# Mutating a nanobody against a fungal A/B barrel protein

A site made of helices and a loop poses a mixed chemical problem: a binder must cover nonpolar side chains while offering partners to the charges and exposed backbone beside them. Here the site belongs to a stress-response A/B barrel domain-containing protein from Dikarya, and the binder is a nanobody of 121 residues.

Target sequence: MVVIHIVLFQFQSGLATEVVDQACKSVLALKHRCIHPHTGNPYIVSFRGGKDHSPENKQHGISHGFVAEFESLADRDYYVSQDPVHLGLGKELDPLVEKVLVVDLTGDVV

Starting nanobody: QLQLVETGGGLVKPGGSLRLSCVVSGFTFDDAYLAWVRQAPGKELEWVSSIVTDYSYAYYEDSVKGRFTISTDNAKNTLYLQMSSLKPEDTAVYYCARRDLREDYDGRLHWGQGTQVTVSS

A model of the two together, with the target as the first chain:
Amino acid sequence: MVVIHIVLFQFQSGLATEVVDQACKSVLALKHRCIHPHTGNPYIVSFRGGKDHSPENKQHGISHGFVAEFESLADRDYYVSQDPVHLGLGKELDPLVEKVLVVDLTGDVV
Amino acid sequence: QLQLVETGGGLVKPGGSLRLSCVVSGFTFDDAYLAWVRQAPGKELEWVSSIVTDYSYAYYEDSVKGRFTISTDNAKNTLYLQMSSLKPEDTAVYYCARRDLREDYDGRLHWGQGTQVTVSS
Repeated sequence: MVVIHIVLFQFQSGLATEVVDQACKSVLALKHRCIHPHTGNPYIVSFRGGKDHSPENKQHGISHGFVAEFESLADRDYYVSQDPVHLGLGKELDPLVEKVLVVDLTGDVV
Repeated sequence: QLQLVETGGGLVKPGGSLRLSCVVSGFTFDDAYLAWVRQAPGKELEWVSSIVTDYSYAYYEDSVKGRFTISTDNAKNTLYLQMSSLKPEDTAVYYCARRDLREDYDGRLHWGQGTQVTVSS
């Protein structure tokens, strides 16, 4: 059952565009760099994201969104709790981000 | 040309120590997954330990934690496995393996030829 991991960022005001762009590139690179230690295989099925351009004015300060997919809860749990590439990036992003919203769901299950 | 060459295997008594080396040529050592995998007689391949270059995190299979240490020497393009407190059940052929983690390359896993470790009285 596919697990969908949604992350919404509000970056700190006053950051240079280059800093934000590099942070976003680093987030998208997680798809290739996050691997299972046992096999060395990437385990993130997809990782997409970008800058908001919604005209509805309901962003509440959010500037960027990212959507990842995992094949299992176990892969999502490893990513969140143990993967040093993900955890390391999280520490690097902390001073750059004002707000993070995270929602995880199972595809088409209500 | 890619080449991974393991050395340092041999015969050792229980409780002894060995250091395995894997020299990697034909690749940069940056942004790579590096692993030790072993195969005991009549058994399937078993992952032992791995490390991603550029990070301080190393991973170990439960039965080797506290006894084995994985490390790298980037100047020599060499992966190491320091093994101590060796047990007969550690007897196996030990392979090194590498995967390139750069997004613009085909990240296929590459293997060395292996080195025999025998732990026996």

All structures and binding changes described here are computed, and none is measured in a laboratory. Numbering runs sequentially along each chain and follows no antibody scheme.

At the start, binder Tyr33, Trp47, Ser50 and Tyr59 gather around target Pro37 in the loop, while binder Tyr55 and Tyr57 rest against a neighboring helix. Each variant is made from the best design so far, called the parent sequence, and compared with it.

Variant 1. Y57V shrinks a CDR2 tyrosine that lies against target Pro84. The prediction suggests better binding, and the mutation is kept. Valine still touches Pro84, so a small nonpolar side chain seems sufficient for the proline ring, although the contacts do not explain the gain.

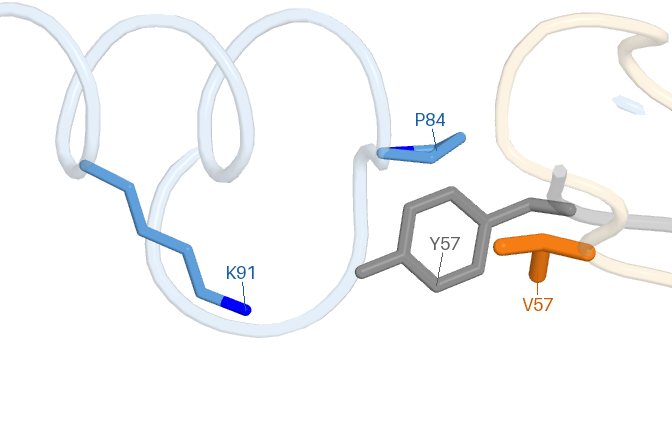
Y57V beside target Pro84 and Lys91, with the old side chain gray, the new one orange and target residues blue. Only one of the repeated predictions is pictured each time, with dashes for its possible hydrogen bonds; a bond that most other predictions lack is treated as absent in the text.

Variant 2. R99L replaces a CDR3 arginine that hydrogen-bonds to target Asn41 and the backbone of Gly40. With leucine in place, the binder is predicted to fall far short of the parent sequence. No reliable complex emerges. Leucine's side chain cannot donate hydrogen bonds, which probably costs the binder its hold on this polar turn.

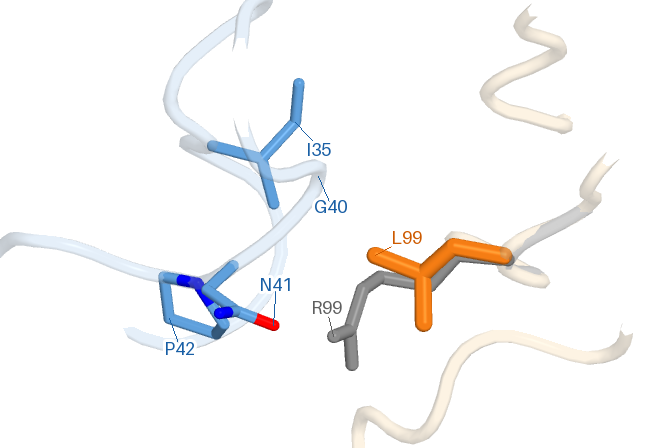
R99L laid onto the parent's pose, with target Ile35, Gly40, Asn41 and Pro42.

Variant 3. D31L/S50Y/Y59M alters a salt bridge to target Arg33, a hydrogen bond to the target's Pro37 backbone, and a tyrosine touching target Pro37, Tyr78 and Pro84. Relative to the parent sequence, the set is predicted to strongly disfavor complex formation. The binder's placement becomes uncertain. Crowding at position 50 or loss of the tyrosine's hydrogen bond to Tyr78 could contribute, but neither is isolated.

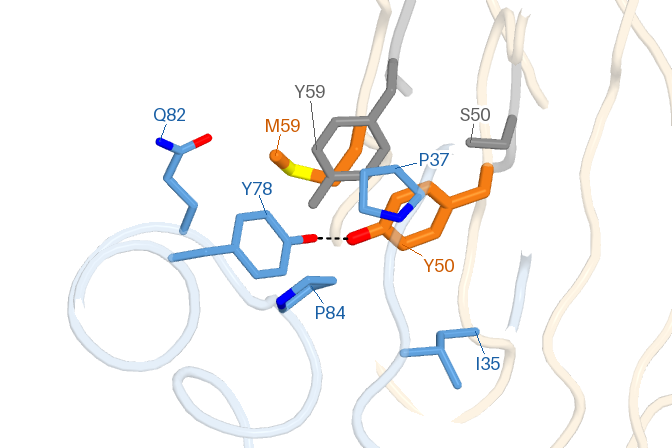
Y59M and S50Y with target Ile35, Pro37, Tyr78, Gln82 and Pro84.

Variant 4. D31R/L101E/D104S reverses the charge facing target Arg33, puts an acid where leucine meets target Ile35, and replaces an aspartate with no lasting contact. Predicted affinity stands below that of the parent sequence. Without a trustworthy pose, charge repulsion and a carboxylate against a nonpolar surface remain only possible causes.

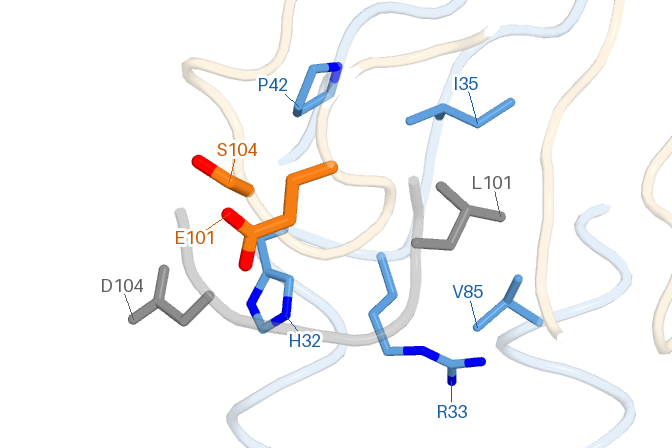
L101E and D104S laid onto the parent's pose, with target His32, Arg33, Ile35, Pro42 and Val85.

Variant 5. D31H/R99F/L101H puts rings at positions that contact target Arg33, Gly40, Asn41 and Ile35. There is reason to expect much weaker binding. The binder cannot be placed with confidence. Losing the arginine's hydrogen bonds may be enough, as variant 2 suggests, though the histidines could add to the cost.

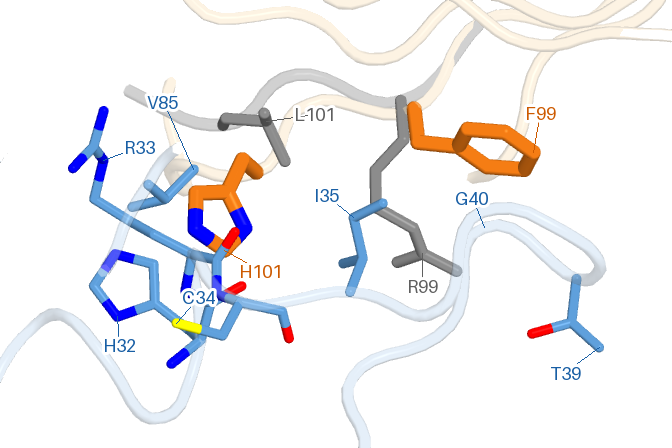
R99F and L101H laid onto the parent's pose, near target Arg33, Ile35, Thr39 and Gly40.

Variant 6. S56G removes a CDR2 side chain that has no steady partner on the target. The expected effect on affinity is about nil, and serine stays. Glycine makes no lasting contact either, as suits a position outside the interface.

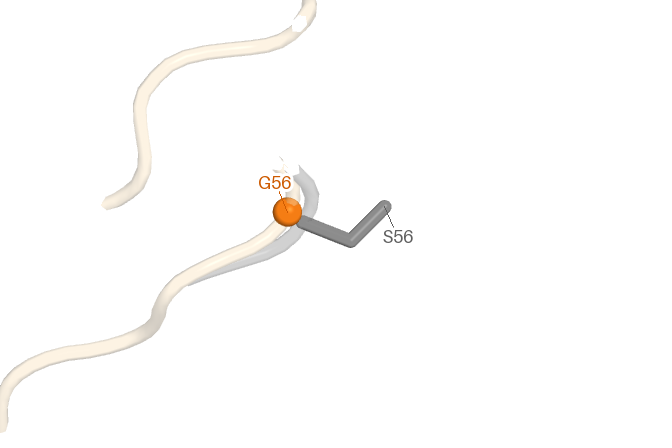
S56G, with no target residue close enough to draw.

Variant 7. D31L, now alone, gives up the CDR1 salt bridge to target Arg33. The calculation suggests better binding, and the mutation joins Y57V in the parent sequence. Leucine only grazes Arg33, but binder Glu103 gains hydrogen bonds to target Gln22 and Ser26. The benefit may therefore be indirect, arising from how CDR3 settles.

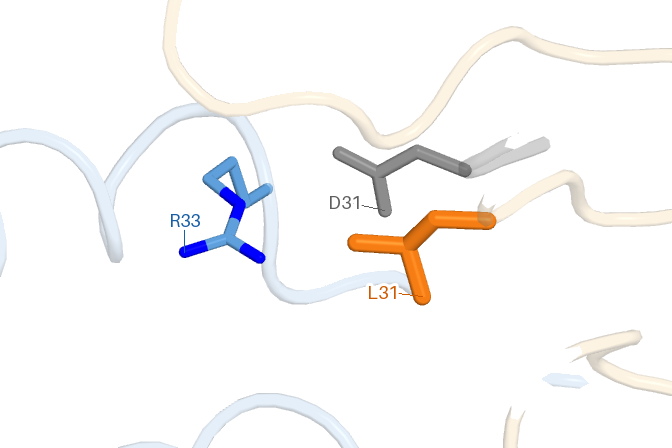
D31L beside target Arg33.

Variant 8. Y55M/Y105E/L109Y changes a tyrosine covering target Pro84, Val85 and Gly88, another whose backbone bonds to target His32, and a leucine against target Gly40. With these in place, the binder is predicted to underperform the parent sequence by a wide margin. No dependable pose results. Methionine may cover the helix less well than a flat ring, or the new tyrosine may crowd the loop.

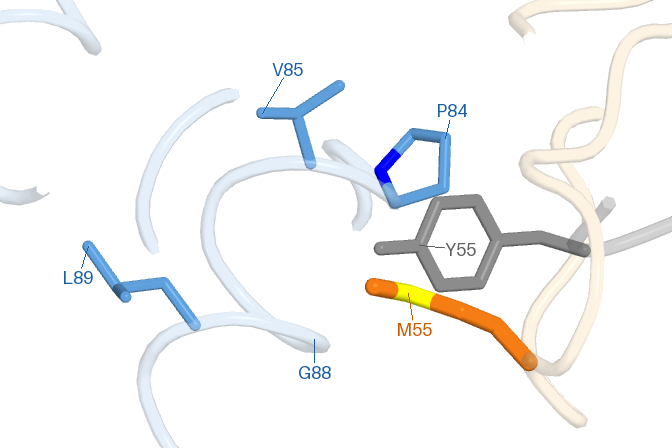
Y55M with target Pro84, Val85, Gly88 and Leu89.

Variant 9. E103D shortens the glutamate that hydrogen-bonds to target Gln22 and Ser26 and lies along Ala29 and Arg33. Relative to the parent sequence, this is predicted to disfavor complex formation. Aspartate touches only target His32, and binder Tyr105 loses its backbone bond to that residue. Since the charge is unchanged, the likely problem is reach.

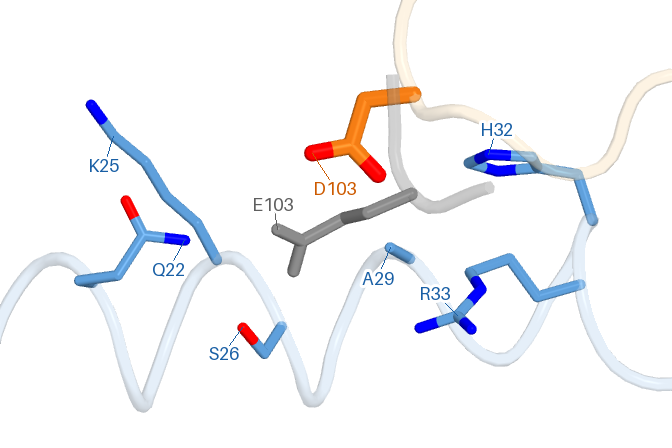
E103D with target Gln22, Ser26, Ala29, His32 and Arg33.

Variant 10. V52F enlarges a CDR2 valine that touches target Pro84. Computed affinity stands above that of the parent sequence, so the mutation is carried forward with Y57V and D31L. Phenylalanine spans target Ile35, Pro37 and Pro84, while binder Arg99 shifts its packing from target Gly40 to Ile35. The ring probably fills nonpolar space between loop and helix that valine leaves open.

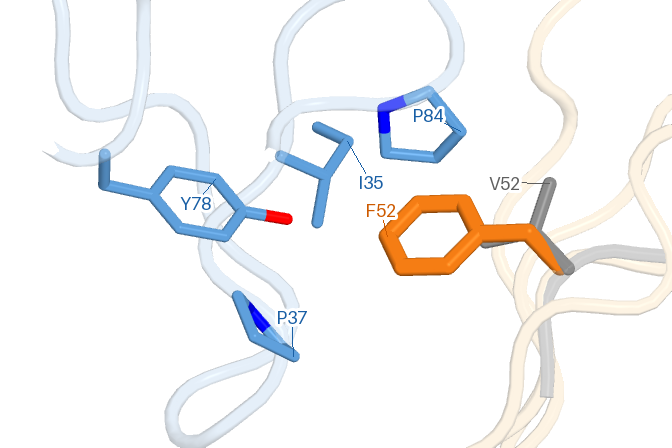
V52F with target Ile35, Pro37, Tyr78 and Pro84.

Variant 11. Y105E, on its own, replaces the tyrosine whose backbone bonds to target His32. There is reason to expect neither stronger nor weaker binding, and tyrosine stays. Glutamate keeps the bond, which needs no particular side chain. This points toward the other mutations as the source of the loss in variant 8.

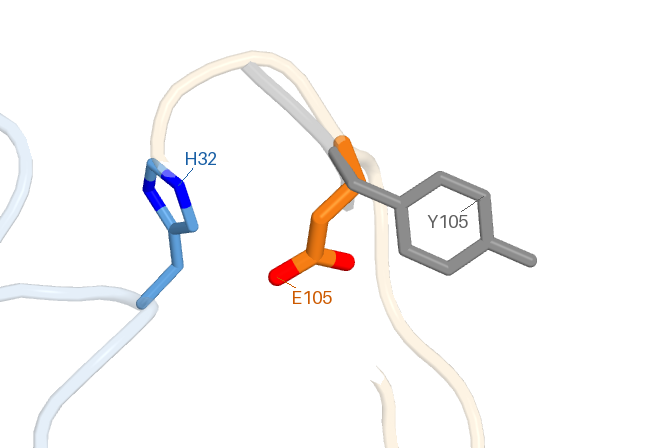
Y105E beside target His32.

Variant 12. R99W replaces the arginine, which now rests on target Ile35 and Pro42 while bonding to Gly40 and Asn41. The predicted effect on affinity is severely detrimental, and no convincing pose is found. Like leucine, tryptophan offers nonpolar surface, but it apparently cannot reproduce a flexible stem tipped with several hydrogen-bond donors.

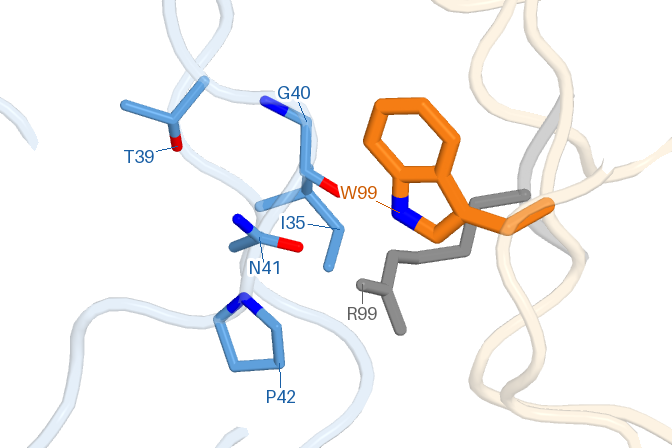
R99W laid onto the parent's pose, with target Ile35, Thr39, Gly40, Asn41 and Pro42.

Variant 13. Y105H puts a smaller ring on the backbone that bonds to target His32. Modelling suggests essentially unchanged binding, and the mutation is not adopted. The bond persists, although binder Leu109 loses touch with target Gly40. Again, the main chain seems to do the work at position 105.

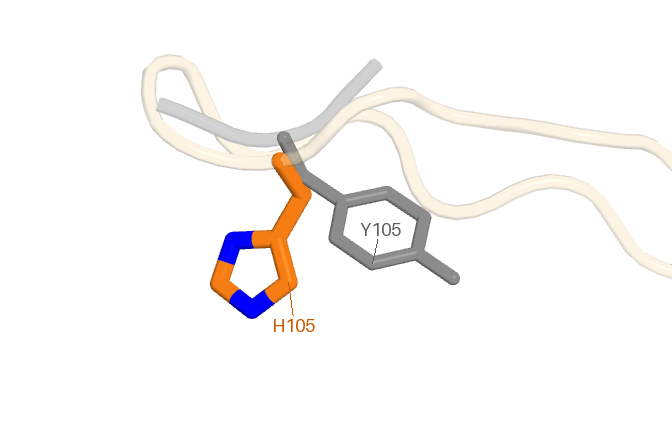
Y105H, with no target residue near enough to show.

Variant 14. R102T replaces a CDR3 arginine that only brushes target His32 and Arg33. With threonine in place, the binder is expected to underperform the parent sequence. Threonine makes the same faint contacts, so they do not explain the loss.

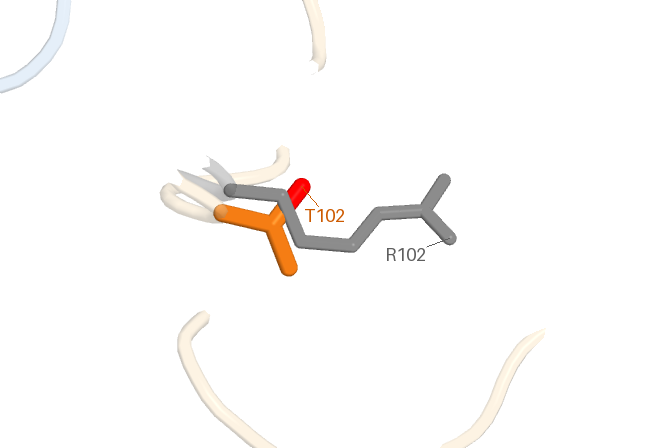
R102T, with no target residue within drawing range.

Variant 15. L101Y enlarges a leucine whose side chain meets target Ile35 and whose backbone bonds to target Arg33. Predicted affinity falls below that of the parent sequence. Tyrosine keeps the backbone bond but leaves Ile35 to lean on target Arg33 and Val85. The compact leucine probably fits against Ile35 in a way that these new contacts cannot replace.

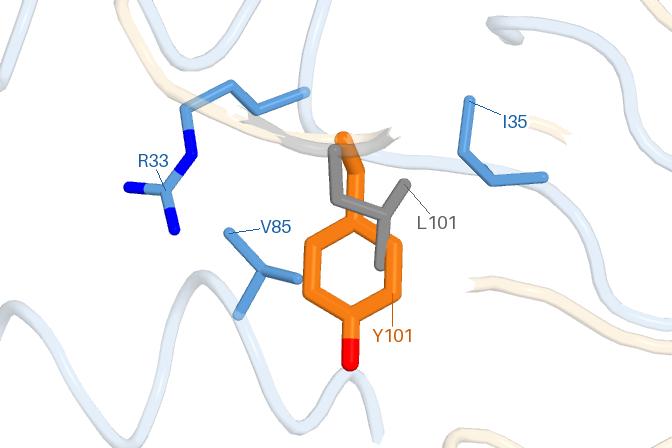
L101Y with target Arg33, Ile35 and Val85.

Variant 16. Y59A/R99Y/E103D removes a ring lying against target Pro37 and Tyr78, replaces the arginine at target Gly40 and Asn41, and shortens the glutamate reaching target Gln22 and Ser26. Relative to the parent sequence, the combination is predicted to greatly disfavor complex formation. Its pose is unresolved. The result agrees with earlier losses at positions 99 and 103, leaving the share of Y59A unknown.

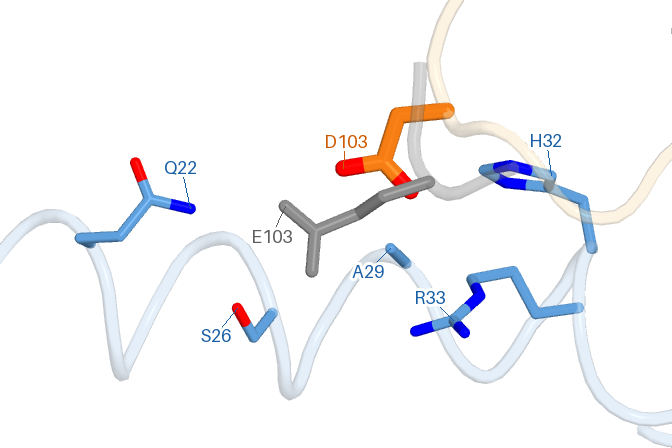
E103D with target Gln22, Ser26, Ala29, His32 and Arg33.

Variant 17. L31D/D54R/R102S changes two residues now without steady target contacts, plus the arginine that skims target His32 and Arg33. There is reason to expect much stronger binding, and all three mutations are kept. The restored binder Asp31 pairs with target Arg33, as does binder Glu103. Binder Arg54 forms a salt bridge to target Glu92, despite lying near the positive Arg33, and the backbone of binder Ser102 bonds to target His32. Binder Phe52 and Val57 also gain packing on target Val85 and Pro84, respectively. Better charge pairing is a plausible reason, but no single mutation can take the credit. Given variant 7, the value of Asp31 may depend on its neighbors.

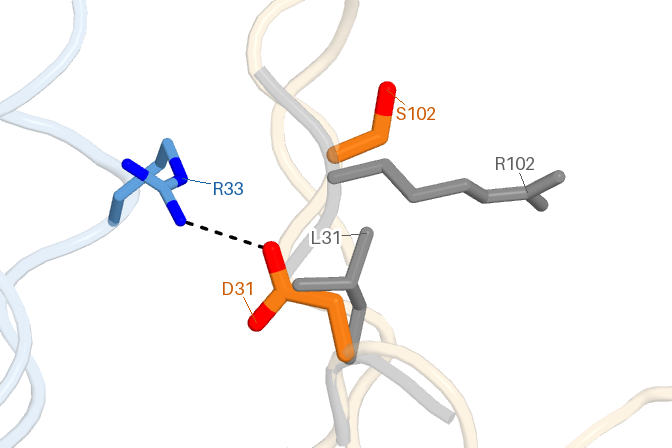
R102S and L31D with target Arg33.

Variant 17 is the best design overall, predicted to bind far better than the start and with a confidently modelled interface. Its net mutations are V52F/D54R/Y57V/R102S.

Final nanobody: QLQLVETGGGLVKPGGSLRLSCVVSGFTFDDAYLAWVRQAPGKELEWVSSIFTRYSVAYYEDSVKGRFTISTDNAKNTLYLQMSSLKPEDTAVYYCARRDLSEDYDGRLHWGQGTQVTVSS

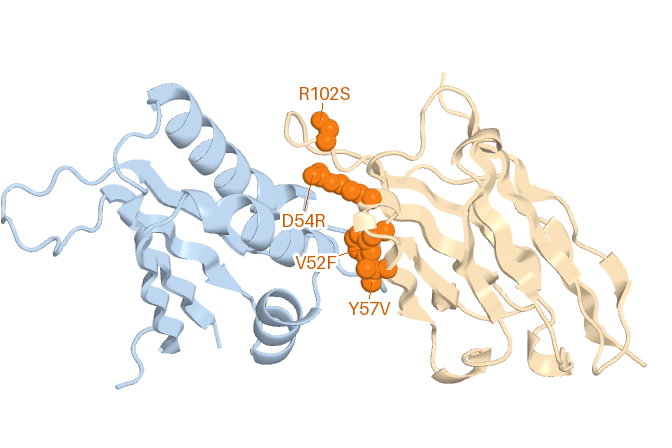
The final complex, with the target pale blue, the binder pale orange and side chains that differ from the start as orange spheres.

For this target, the predictions favor a nonpolar center bordered by long polar side chains. In the center, they favor phenylalanine at binder position 52 across target Ile35, Pro37, Pro84 and Val85, a small valine at 57, and leucine at 101 against Ile35. Binder Tyr33, Trp47, Ser50 and Tyr59 surround target Pro37, and binder Tyr55 covers the adjacent helix, though none of these is varied alone.

At the edges, the predictions favor arginine at binder position 99 for target Gly40 and Asn41, and glutamate at 103 for target Gln22, Ser26 and Arg33. Binder Asp31, Arg54 and Ser102 are favored as a set, while positions 56 and 105 tolerate the substitutions tried. The changes to avoid, as modelled, are nonpolar or aromatic replacements at 99, a shorter acid at 103, tyrosine at 101, threonine at 102, and replacing several established contacts at once.